# Designing a nanobody against a WYL domain-containing protein

The target is a WYL domain-containing protein: MSSTYELIARAIIERQQVLCFYQGHPRAICPAILGHTNGQEYTLAFQFAGGSSKGLPPEGEWKCFKLAEMSNVELRIGEWHEGSSHRERQQCVKVVDLDVNPFSPYEPRRRVQSKSRSVRPKP

The starting nanobody, numbered sequentially along its chain: QVQLVESGGGLVQAGGSLRLSCAASRYISNIYAMAWFRRAPGKEREFVAAIFPSNGNTYYADSVKGRFTISRDHAKNTVSLQMNSLRPEDTAVYYCAIVAVPYRGGTVSLFTYWGQGTRVTVSA

Computed backbone of the complex, before any changes:
């Protein structure tokens, strides 16, 4: 697992904002789902600030990020943006490892703790 | 009001070098990235290079890798672009950008300060 993967996993578990550089643009995102598609690491994240090639809508936008293309990943404490609800099954992450939603319909391979890392729940 | 001031542009022959510099008129806190963009005649503005103060990492557009070097002065938060082996296709207005994350309790967008640009002309 990449160091970026570990940072994104931590952001999901702790509900932290993520700053990154992706495809020529600085971005602020709230990652929700982490895992793999065709053996590559991906995260579905809500982008609430920063740029993109087509511009970012004022309300933000869900985006699929390939972790190998993310650089300068930094976590920030702040308001966590849930984004709009998912109306359709997401197609970004085929094999889900983590989902910020504790009632995930994707059967994530890892459980999300609700709050502190000082308590380790048993499966 | 924060203003970014670029310097170092000009006319140079192909194969030559220029060094661009960028300074802010006031201190900018919580800088995430410092970057250079460029706009060639008839084209959209494109990314050139970035440096990240937290760890010193740099990133370059493929078209300038190995020829351009971005650097910063840690004490003054100034950013420079050393441009070597210049080509006519490097002719553009070069813009400095500083990307900050103002402390506002978690809802604040990345805020980008832009310079007015400095012209670089590379003659054949």
């Amino acid at each position: 697992m990449s160091s970026t993967y570990e940072l994104i996993a931590r952001a999901i578990i702790e509900r932290q904002q993520v700053l990154c550089f992706y495809q020529g643009h600085p971005r602020a995102i709230c990652p929700a789902i982490l895992g793999h598609t065709n053996g590559q690491e991906y995260t579905l994240a809500f982008q609430f600030a920063g740029g993109s090639s087509k511009g970012l809508p004022p309300e933000g936008e869900w985006k699929c990020f390939k972790l190998a293309e993310m650089s300068n990943v930094e976590l920030r404490i702040g308001e966590w943006h849930e984004g709009s609800s998912h109306r359709e099954r997401q197609q970004c992450v085929k094999v889900v490892d983590l989902d910020v939603n504790p009632f995930s319909p994707y059967e994530p391979r890892r459980r999300v703790q609700s709050k502190s890392r000082s308590v380790r729940p048993k499966p | 009001q924060v203003q970014l001031v670029e310097s170092g542009g000009g006319l140079v022959q192909a194969g030559g070098s220029l060094r661009l510099s960028c300074a802010a008129s006031r201190y900018i806190s919580n800088i995430y990235a410092m970057a250079w963009f460029r706009r060639a005649p008839g084209k959209e503005r494109e990314f050139v290079a970035a440096i990240f103060p937290s760890n010193g990492n740099t990133y370059y557009a493929d078209s300038v890798k190995g020829r351009f070097t971005i650097s910063r002065d840690h004490a003054k938060n100034t950013v420079s672009l050393q441009m070597n082996s210049l080509r006519p296709e490097d002719t553009a207005v070069y813009y400095c950008a500083i990307v900050a994350v103002p402390y506002r309790g978690g809802t604040v967008s990345l805020f980008t300060y832009w310079g007015q640009g400095t012209r670089v002309t590379v003659s054949a």

Every structure and binding outcome described here is a computer prediction, and none has been measured in the laboratory.

## The binding loops and the target's strands

Step 1. What does Y32F/P102V do to the starting design? The binder's Tyr32, in CDR1, rests against the target's Leu19, Cys20, Pro26 and Glu74 and hydrogen-bonds to the backbone of Cys20 and Asn72. The binder's Pro102, in CDR3, has no lasting contact with the target.

Result: The variant is a much poorer predicted binder, and the starting design remains the incumbent, the best design so far. The nanobody can no longer be placed on the target with confidence. Phenylalanine keeps the ring of tyrosine but lacks its hydroxyl, so losing the hydrogen bonds is a plausible cause. Removing a proline could also loosen CDR3, and this step cannot separate the two effects.

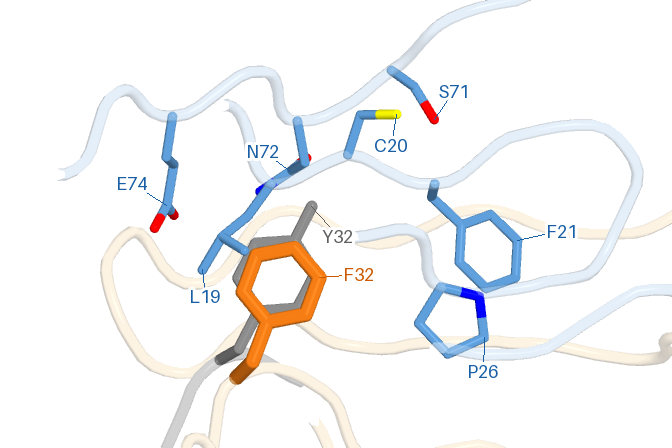
Y32F is shown among target residues including Leu19, Cys20, Pro26, Asn72 and Glu74, with the old side chain gray, the new one orange and the target's residues blue. Dashes in these pictures mark polar contacts in a single prediction; the text follows the consensus of the predictions, so the two can differ.

Step 2. How does the design respond to V99Y/V101I? Both valines belong to the binder's CDR3, where Val99 touches the target's Pro26 and Val101 touches its Leu19.

Result: This is a much better predicted binder, and it becomes the incumbent with both swaps carried forward. Tyr99 and Ile101 keep the partners the valines had. Elsewhere, the binder's Ala33 now reaches the target's Pro26, and its framework residue Phe37 meets the target's His25. Aromatic rings often sit well against proline, and the larger side chains may seat the nanobody more snugly, although this step alone cannot divide the credit between them.

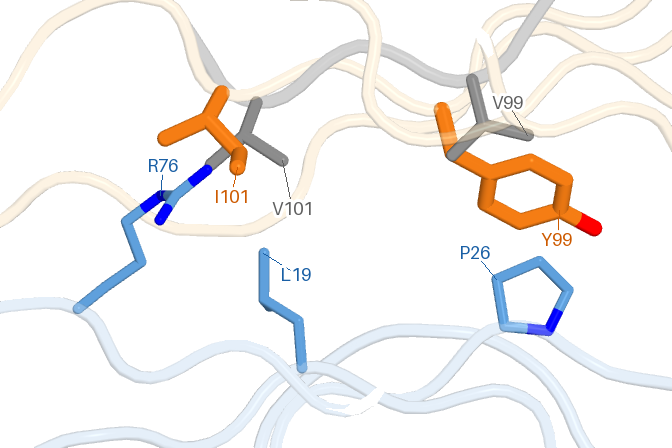
V99Y and V101I are shown with the target's Leu19, Pro26 and Arg76.

Step 3. What follows from Y59N/G106P? In the incumbent, Tyr59 of CDR2 lies against the target's Phe21, Ser71 and Asn72 and hydrogen-bonds to Asn72. Gly106 of CDR3 only grazes the target's Glu79.

Result: The pair makes a far poorer predicted binder and is dropped. Asn59 retains only the contact with Phe21, Pro106 has no consistent partner, and the binder's Leu110 leaves the target's Arg27. Asparagine probably cannot cover the surface that a tyrosine ring does, while proline may restrict a loop shape that glycine allows. Either could contribute.

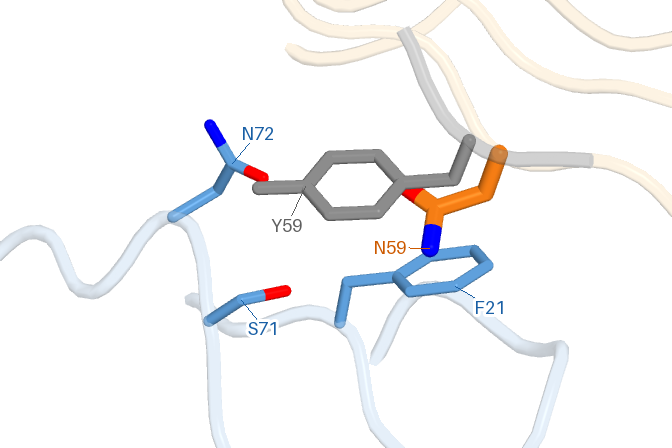
Y59N is shown with the target's Phe21, Ser71 and Asn72.

## Around the target's Pro26 and Phe21

Step 4. What happens with Y99F, which removes just a hydroxyl group? The binder's Tyr99 leans on the target's Pro26.

Result: A much poorer predicted binder emerges, so Tyr99 stays. Phe99 still touches Pro26, but the binder's Ala33 and Phe37 lose the target's Pro26 and His25, respectively, and its Tyr59 loses the hydrogen bond to the target's Asn72. The ring alone is evidently not enough. The hydroxyl may help set how the nanobody sits, though it has no identified hydrogen-bond partner on the target to explain how.

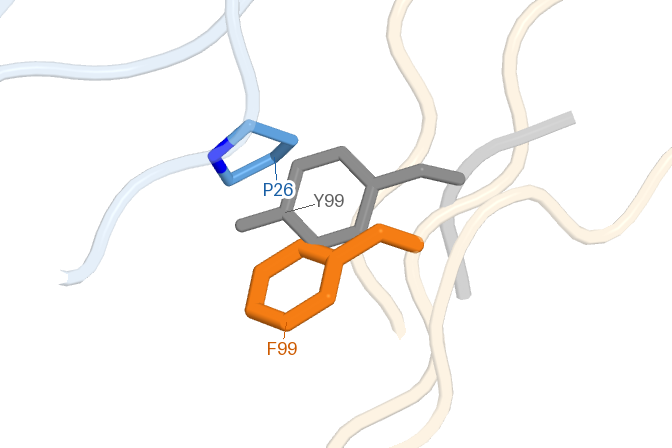
Y99F is shown beside the target's Pro26.

Step 5. What is the effect of A33W? The binder's Ala33, in CDR1, also touches the target's Pro26, and the swap trades its methyl group for the largest aromatic side chain.

Result: With tryptophan, the nanobody is a far poorer predicted binder, and the incumbent stands. No reliable bound arrangement is found. Because the binder's Tyr32, Ala33 and Tyr99 all gather around the same proline, a likely explanation is that there is too little room for so bulky a group.

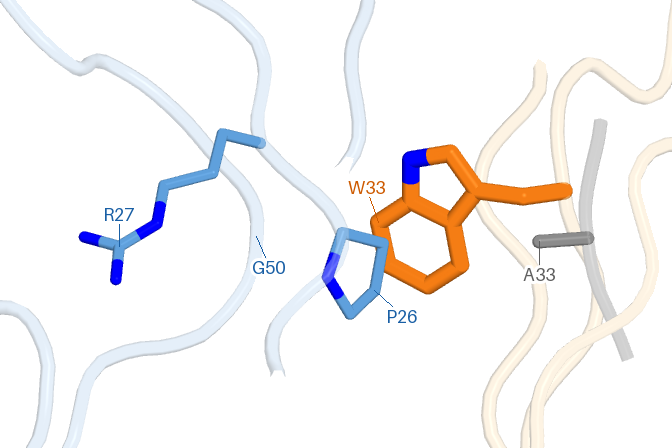
A33W is shown with the target's Pro26, Arg27 and Gly50.

Step 6. Where does N30D/R104Y lead? Neither the binder's Asn30, in CDR1, nor its Arg104, in CDR3, keeps up any contact with the target.

Result: It leads to a much poorer predicted binder, and neither swap is kept. Asp30 and Tyr104 also lack stable partners, while the binder's Val108 settles against the target's Gln17. The contacts do not explain the loss. Both swaps make the nanobody's net charge more negative and could alter its loop shapes, but these are only possible causes.

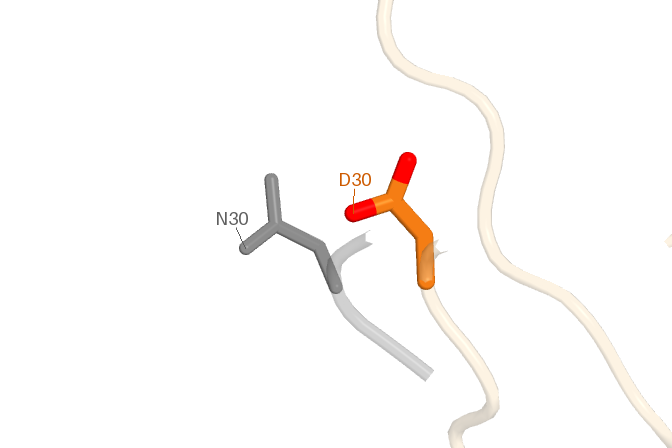
N30D is shown with no target residue near enough to be drawn.

Step 7. How does A33M fare? The binder's Ala33, which touches the target's Pro26, gives way to a longer, flexible, nonpolar side chain.

Result: The methionine variant is a poorer predicted binder, so alanine remains. Met33 reaches the target's Phe21 as well as Pro26, but the binder's Phe37 and Leu110 lose the target's His25 and Arg27, respectively. Together with the tryptophan swap, this suggests that bulk at position 33 disturbs the surrounding fit, with a flexible chain doing less harm than a rigid ring system. A residue can gain a contact while the interface as a whole suffers.

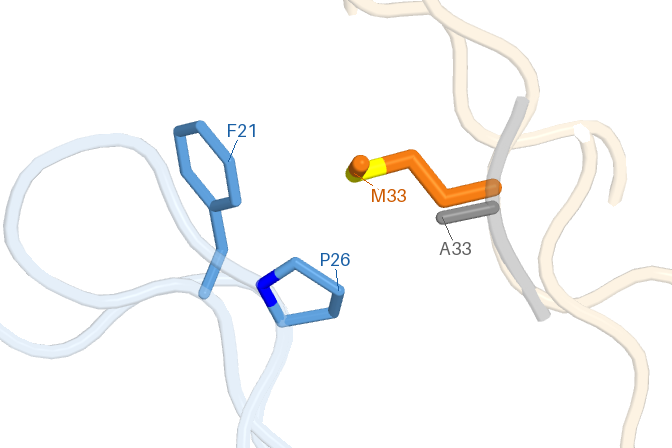
A33M is shown with the target's Phe21 and Pro26.

Step 8. What comes of Y59S/S109V? The binder's Tyr59 covers the target's Phe21, Ser71 and Asn72, with a hydrogen bond to Asn72. Ser109, in CDR3, brushes the target's Phe48 and Ala49.

Result: The design is a poorer predicted binder than the incumbent and is set aside. Neither Ser59 nor Val109 holds a contact, and the nanobody shifts on the target. The binder's Tyr32 now presses on the target's Asn72 and its Val108 on Phe48, while its Ala33 leaves Pro26 and its Leu110 leaves Arg27. Serine is probably too short to stand in for tyrosine, though the CDR3 swap may share responsibility.

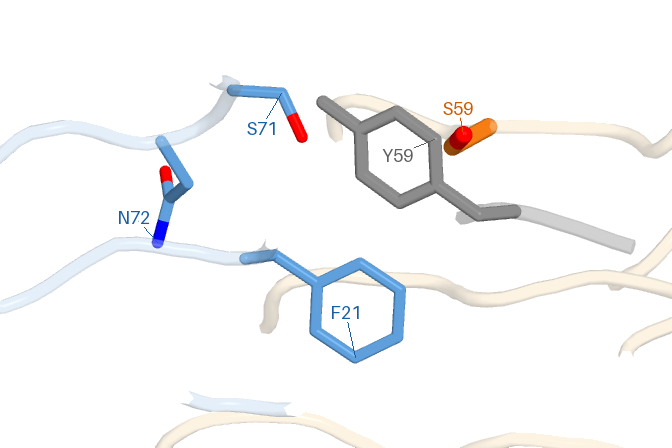
Y59S is shown with the target's Phe21, Ser71 and Asn72.

Step 9. What does Y99I do? The binder's Tyr99, which lies against the target's Pro26, is exchanged for a branched aliphatic residue.

Result: Isoleucine gives a far poorer predicted binder, with no dependable placement on the target, and Tyr99 is retained. Since phenylalanine also falls well short here, a nonpolar surface seems insufficient. The position appears to favor the whole tyrosine side chain, hydroxyl included.

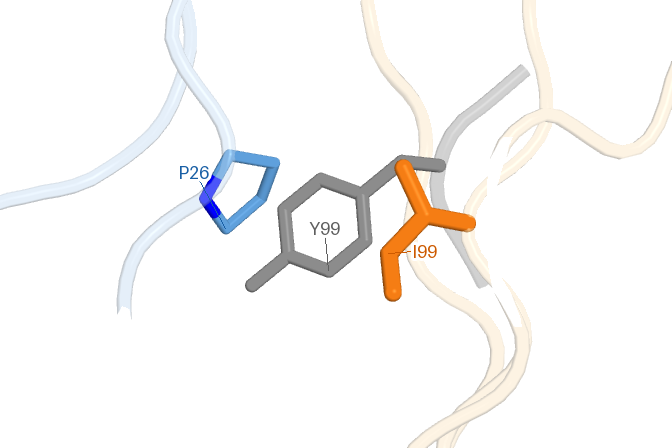
Y99I is shown beside the target's Pro26.

## Along the target's Asn72, Glu74 and Arg76

Step 10. How does S54G affect the design? The binder's Ser54, in CDR2, forms a hydrogen bond with the target's Glu74.

Result: The variant is a comparable predicted binder, and the incumbent keeps its place. Gly54 makes no regular contact with the target, so the hydrogen bond disappears at little apparent cost. One reading is that water can satisfy these polar groups about as well as they satisfy each other.

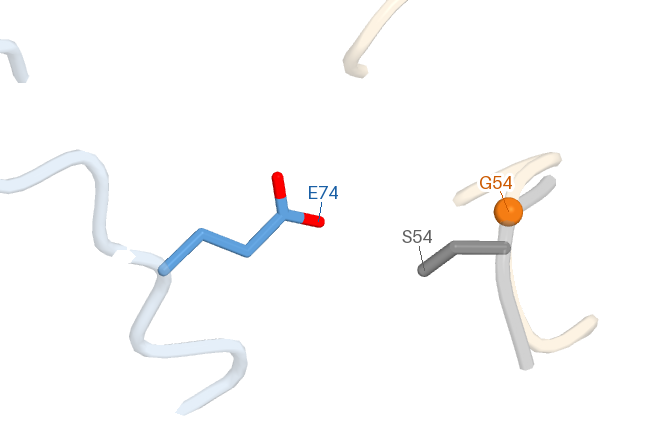
S54G is shown beside the target's Glu74.

Step 11. What happens with V108G? The binder's Val108, in CDR3, makes only glancing contact with the target's Gln17.

Result: The swap yields a better predicted binder, which becomes the incumbent and carries Gly108 along with Tyr99 and Ile101. The backbone of Gly108 hydrogen-bonds to the target's Arg76. Meanwhile, the binder's Ile101 leaves the target's Leu19, and its Leu110 leaves Pro26. Glycine can adopt backbone angles that valine resists, which may let the loop turn toward the arginine and more than repay the lost packing.

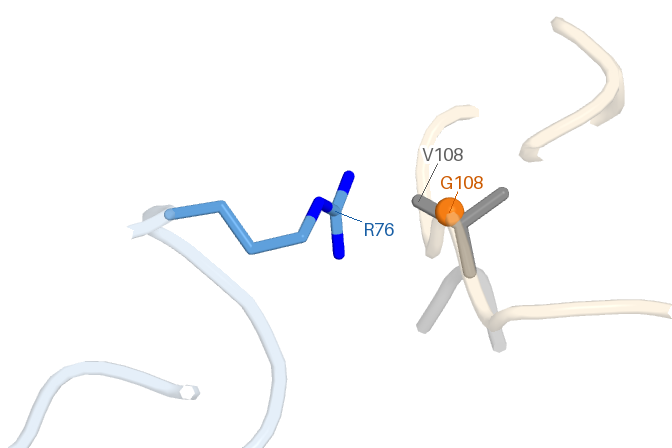
V108G is shown beside the target's Arg76.

Step 12. How does S54I/N55V compare with the new incumbent? In the binder's CDR2, Ser54 hydrogen-bonds to the target's Glu74 and Asn55 to its Asn72. Both replacements are nonpolar.

Result: It is about as good a predicted binder, and the swaps are not carried forward. Ile54 has no persistent partner, and Val55 only skims Asn72. As with glycine at position 54, the polar contacts of this short stretch seem to add little. A hydrogen bond seen in a model is not necessarily one the interface depends on.

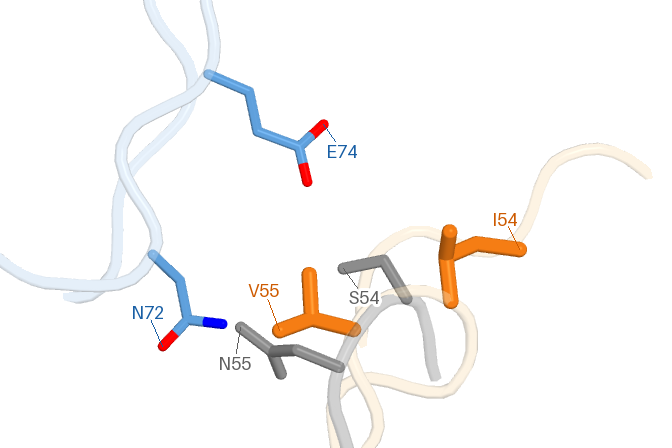
S54I and N55V are shown with the target's Asn72 and Glu74.

## The binder's tyrosines and the middle of CDR3

Step 13. What is the effect of Y99I/T107D now that Gly108 is in place? The binder's Tyr99 sits against the target's Pro26, while Thr107, also in CDR3, has no settled contact.

Result: Together they make a much poorer predicted binder, and the incumbent is unchanged. Ile99 does touch Pro26, but the binder's Tyr32 and Ala33 lose that proline and its Phe37 loses the target's His25, even as its Leu110 regains Pro26. Asp107 lies close to the target's Glu79, where the negative charges would be expected to repel. Y99I alone is already damaging in the earlier incumbent, so the aspartate's share is uncertain.

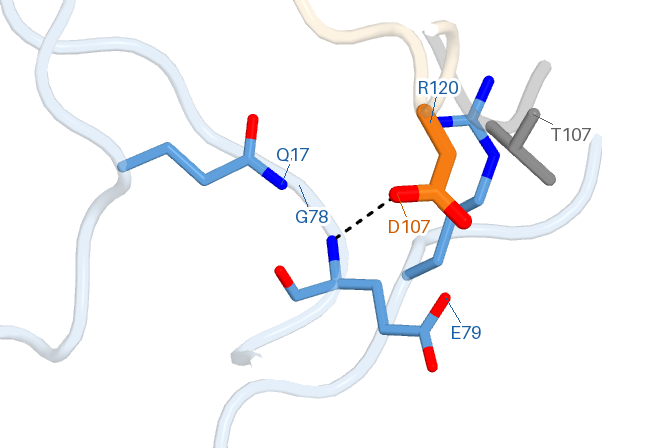
T107D is shown with the target's Gln17, Gly78, Glu79 and Arg120.

Step 14. What does Y32R bring? The binder's Tyr32 nestles among the target's Leu19, Cys20, Pro26 and Glu74, with hydrogen bonds to the backbone of Cys20 and Asn72. Arginine is long and positively charged.

Result: The nanobody becomes a far poorer predicted binder with no convincing bound position, so Tyr32 stays. This lone swap shows that position 32 matters in its own right. Although arginine could in principle pair with Glu74, it probably cannot reproduce a flat ring that fills the site while aiming a hydroxyl at the target's backbone.

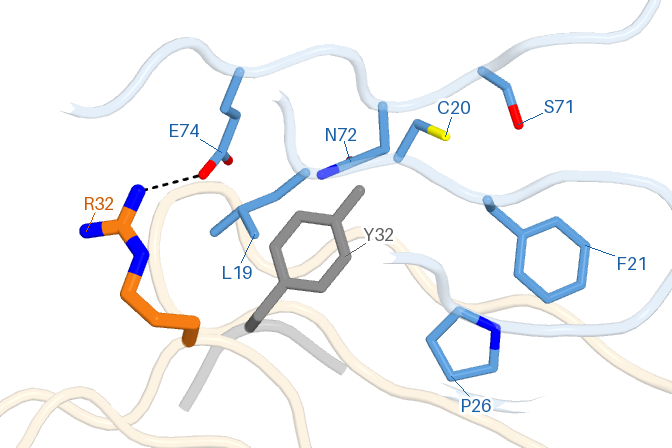
Y32R is shown among target residues including Leu19, Cys20, Pro26, Asn72 and Glu74.

Step 15. How does Y32S/Y59V fare? The binder's Tyr32 contacts the target's Leu19, Cys20, Pro26 and Glu74 and bonds to the backbone of Cys20 and Asn72. Its Tyr59 contacts the target's Phe21, Ser71 and Asn72 and bonds to Asn72.

Result: This variant is a much poorer predicted binder and is not kept. The nanobody docks differently, with Ser32 hydrogen-bonded to the backbone of the target's Gly50 and Val59 against its Leu19. Removing both rings probably takes away too much of what holds the original arrangement.

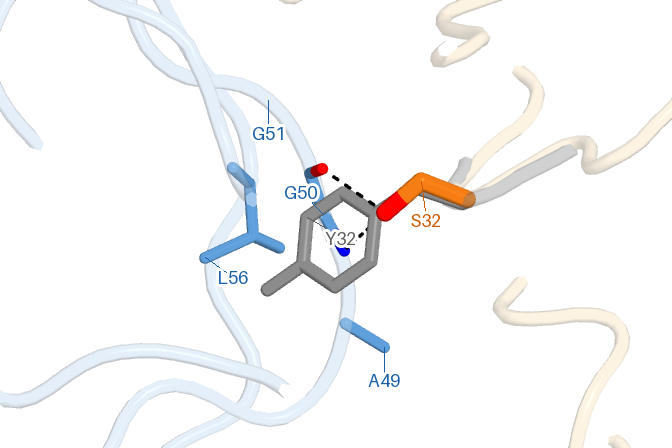
Y32S is shown with the old binder laid onto the new pose, near the target's Ala49, Gly50, Gly51 and Leu56.

## The interface as a whole

The best design is the incumbent from step 11. It carries V99Y/V101I/V108G and is a much better predicted binder than the starting nanobody, with a confidently modelled interface.

Its sequence is: QVQLVESGGGLVQAGGSLRLSCAASRYISNIYAMAWFRRAPGKEREFVAAIFPSNGNTYYADSVKGRFTISRDHAKNTVSLQMNSLRPEDTAVYYCAIYAIPYRGGTGSLFTYWGQGTRVTVSA

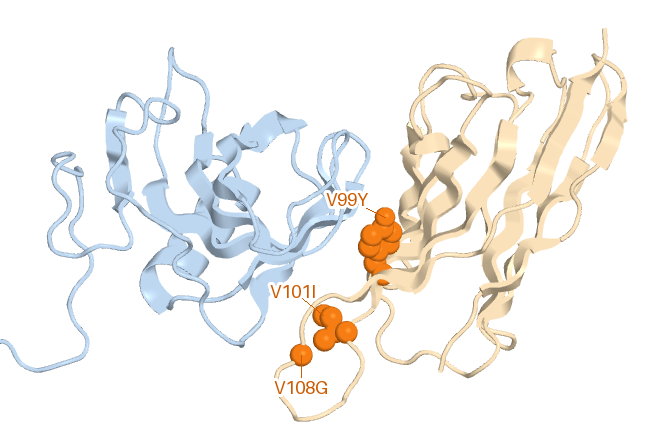
The whole final complex is shown with the target pale blue, the binder pale orange and the side chains that differ from the start as orange spheres.

The predictions favor a binder that surrounds the target's Pro26 and Phe21 with aromatic side chains. At Pro26, they favor tyrosine at binder position 32, where it also bonds to the target's backbone, and tyrosine at 99, where even phenylalanine is a poor substitute. Position 33, beside them, does best with a small alanine. The target's Phe21 is covered by the binder's Phe47, Ala50, Phe52 and Tyr59. Tyr59 looks worth keeping, although it is only ever replaced alongside another swap, and the other three are untested.

Around this core, the favored design sets its Phe37 against the target's His25 and its Leu110 against Arg27 and Ala28. Glycine is preferred to valine at binder position 108, where the backbone bonds to the target's Arg76, and the binder's Ile101 ends up against the same arginine. Binder positions 54 and 55 tolerate losing their hydrogen bonds.

The predictions argue against replacing the binder's Tyr32 or Tyr99 and against adding bulk at position 33. With less certainty, because the swaps come in pairs, they also disfavor shrinking Tyr59 and placing an acidic residue at 107 near the target's Glu79. They likewise favor keeping the binder's Asn30 and Arg104 over the N30D/R104Y pair, even though neither position holds a contact with the target.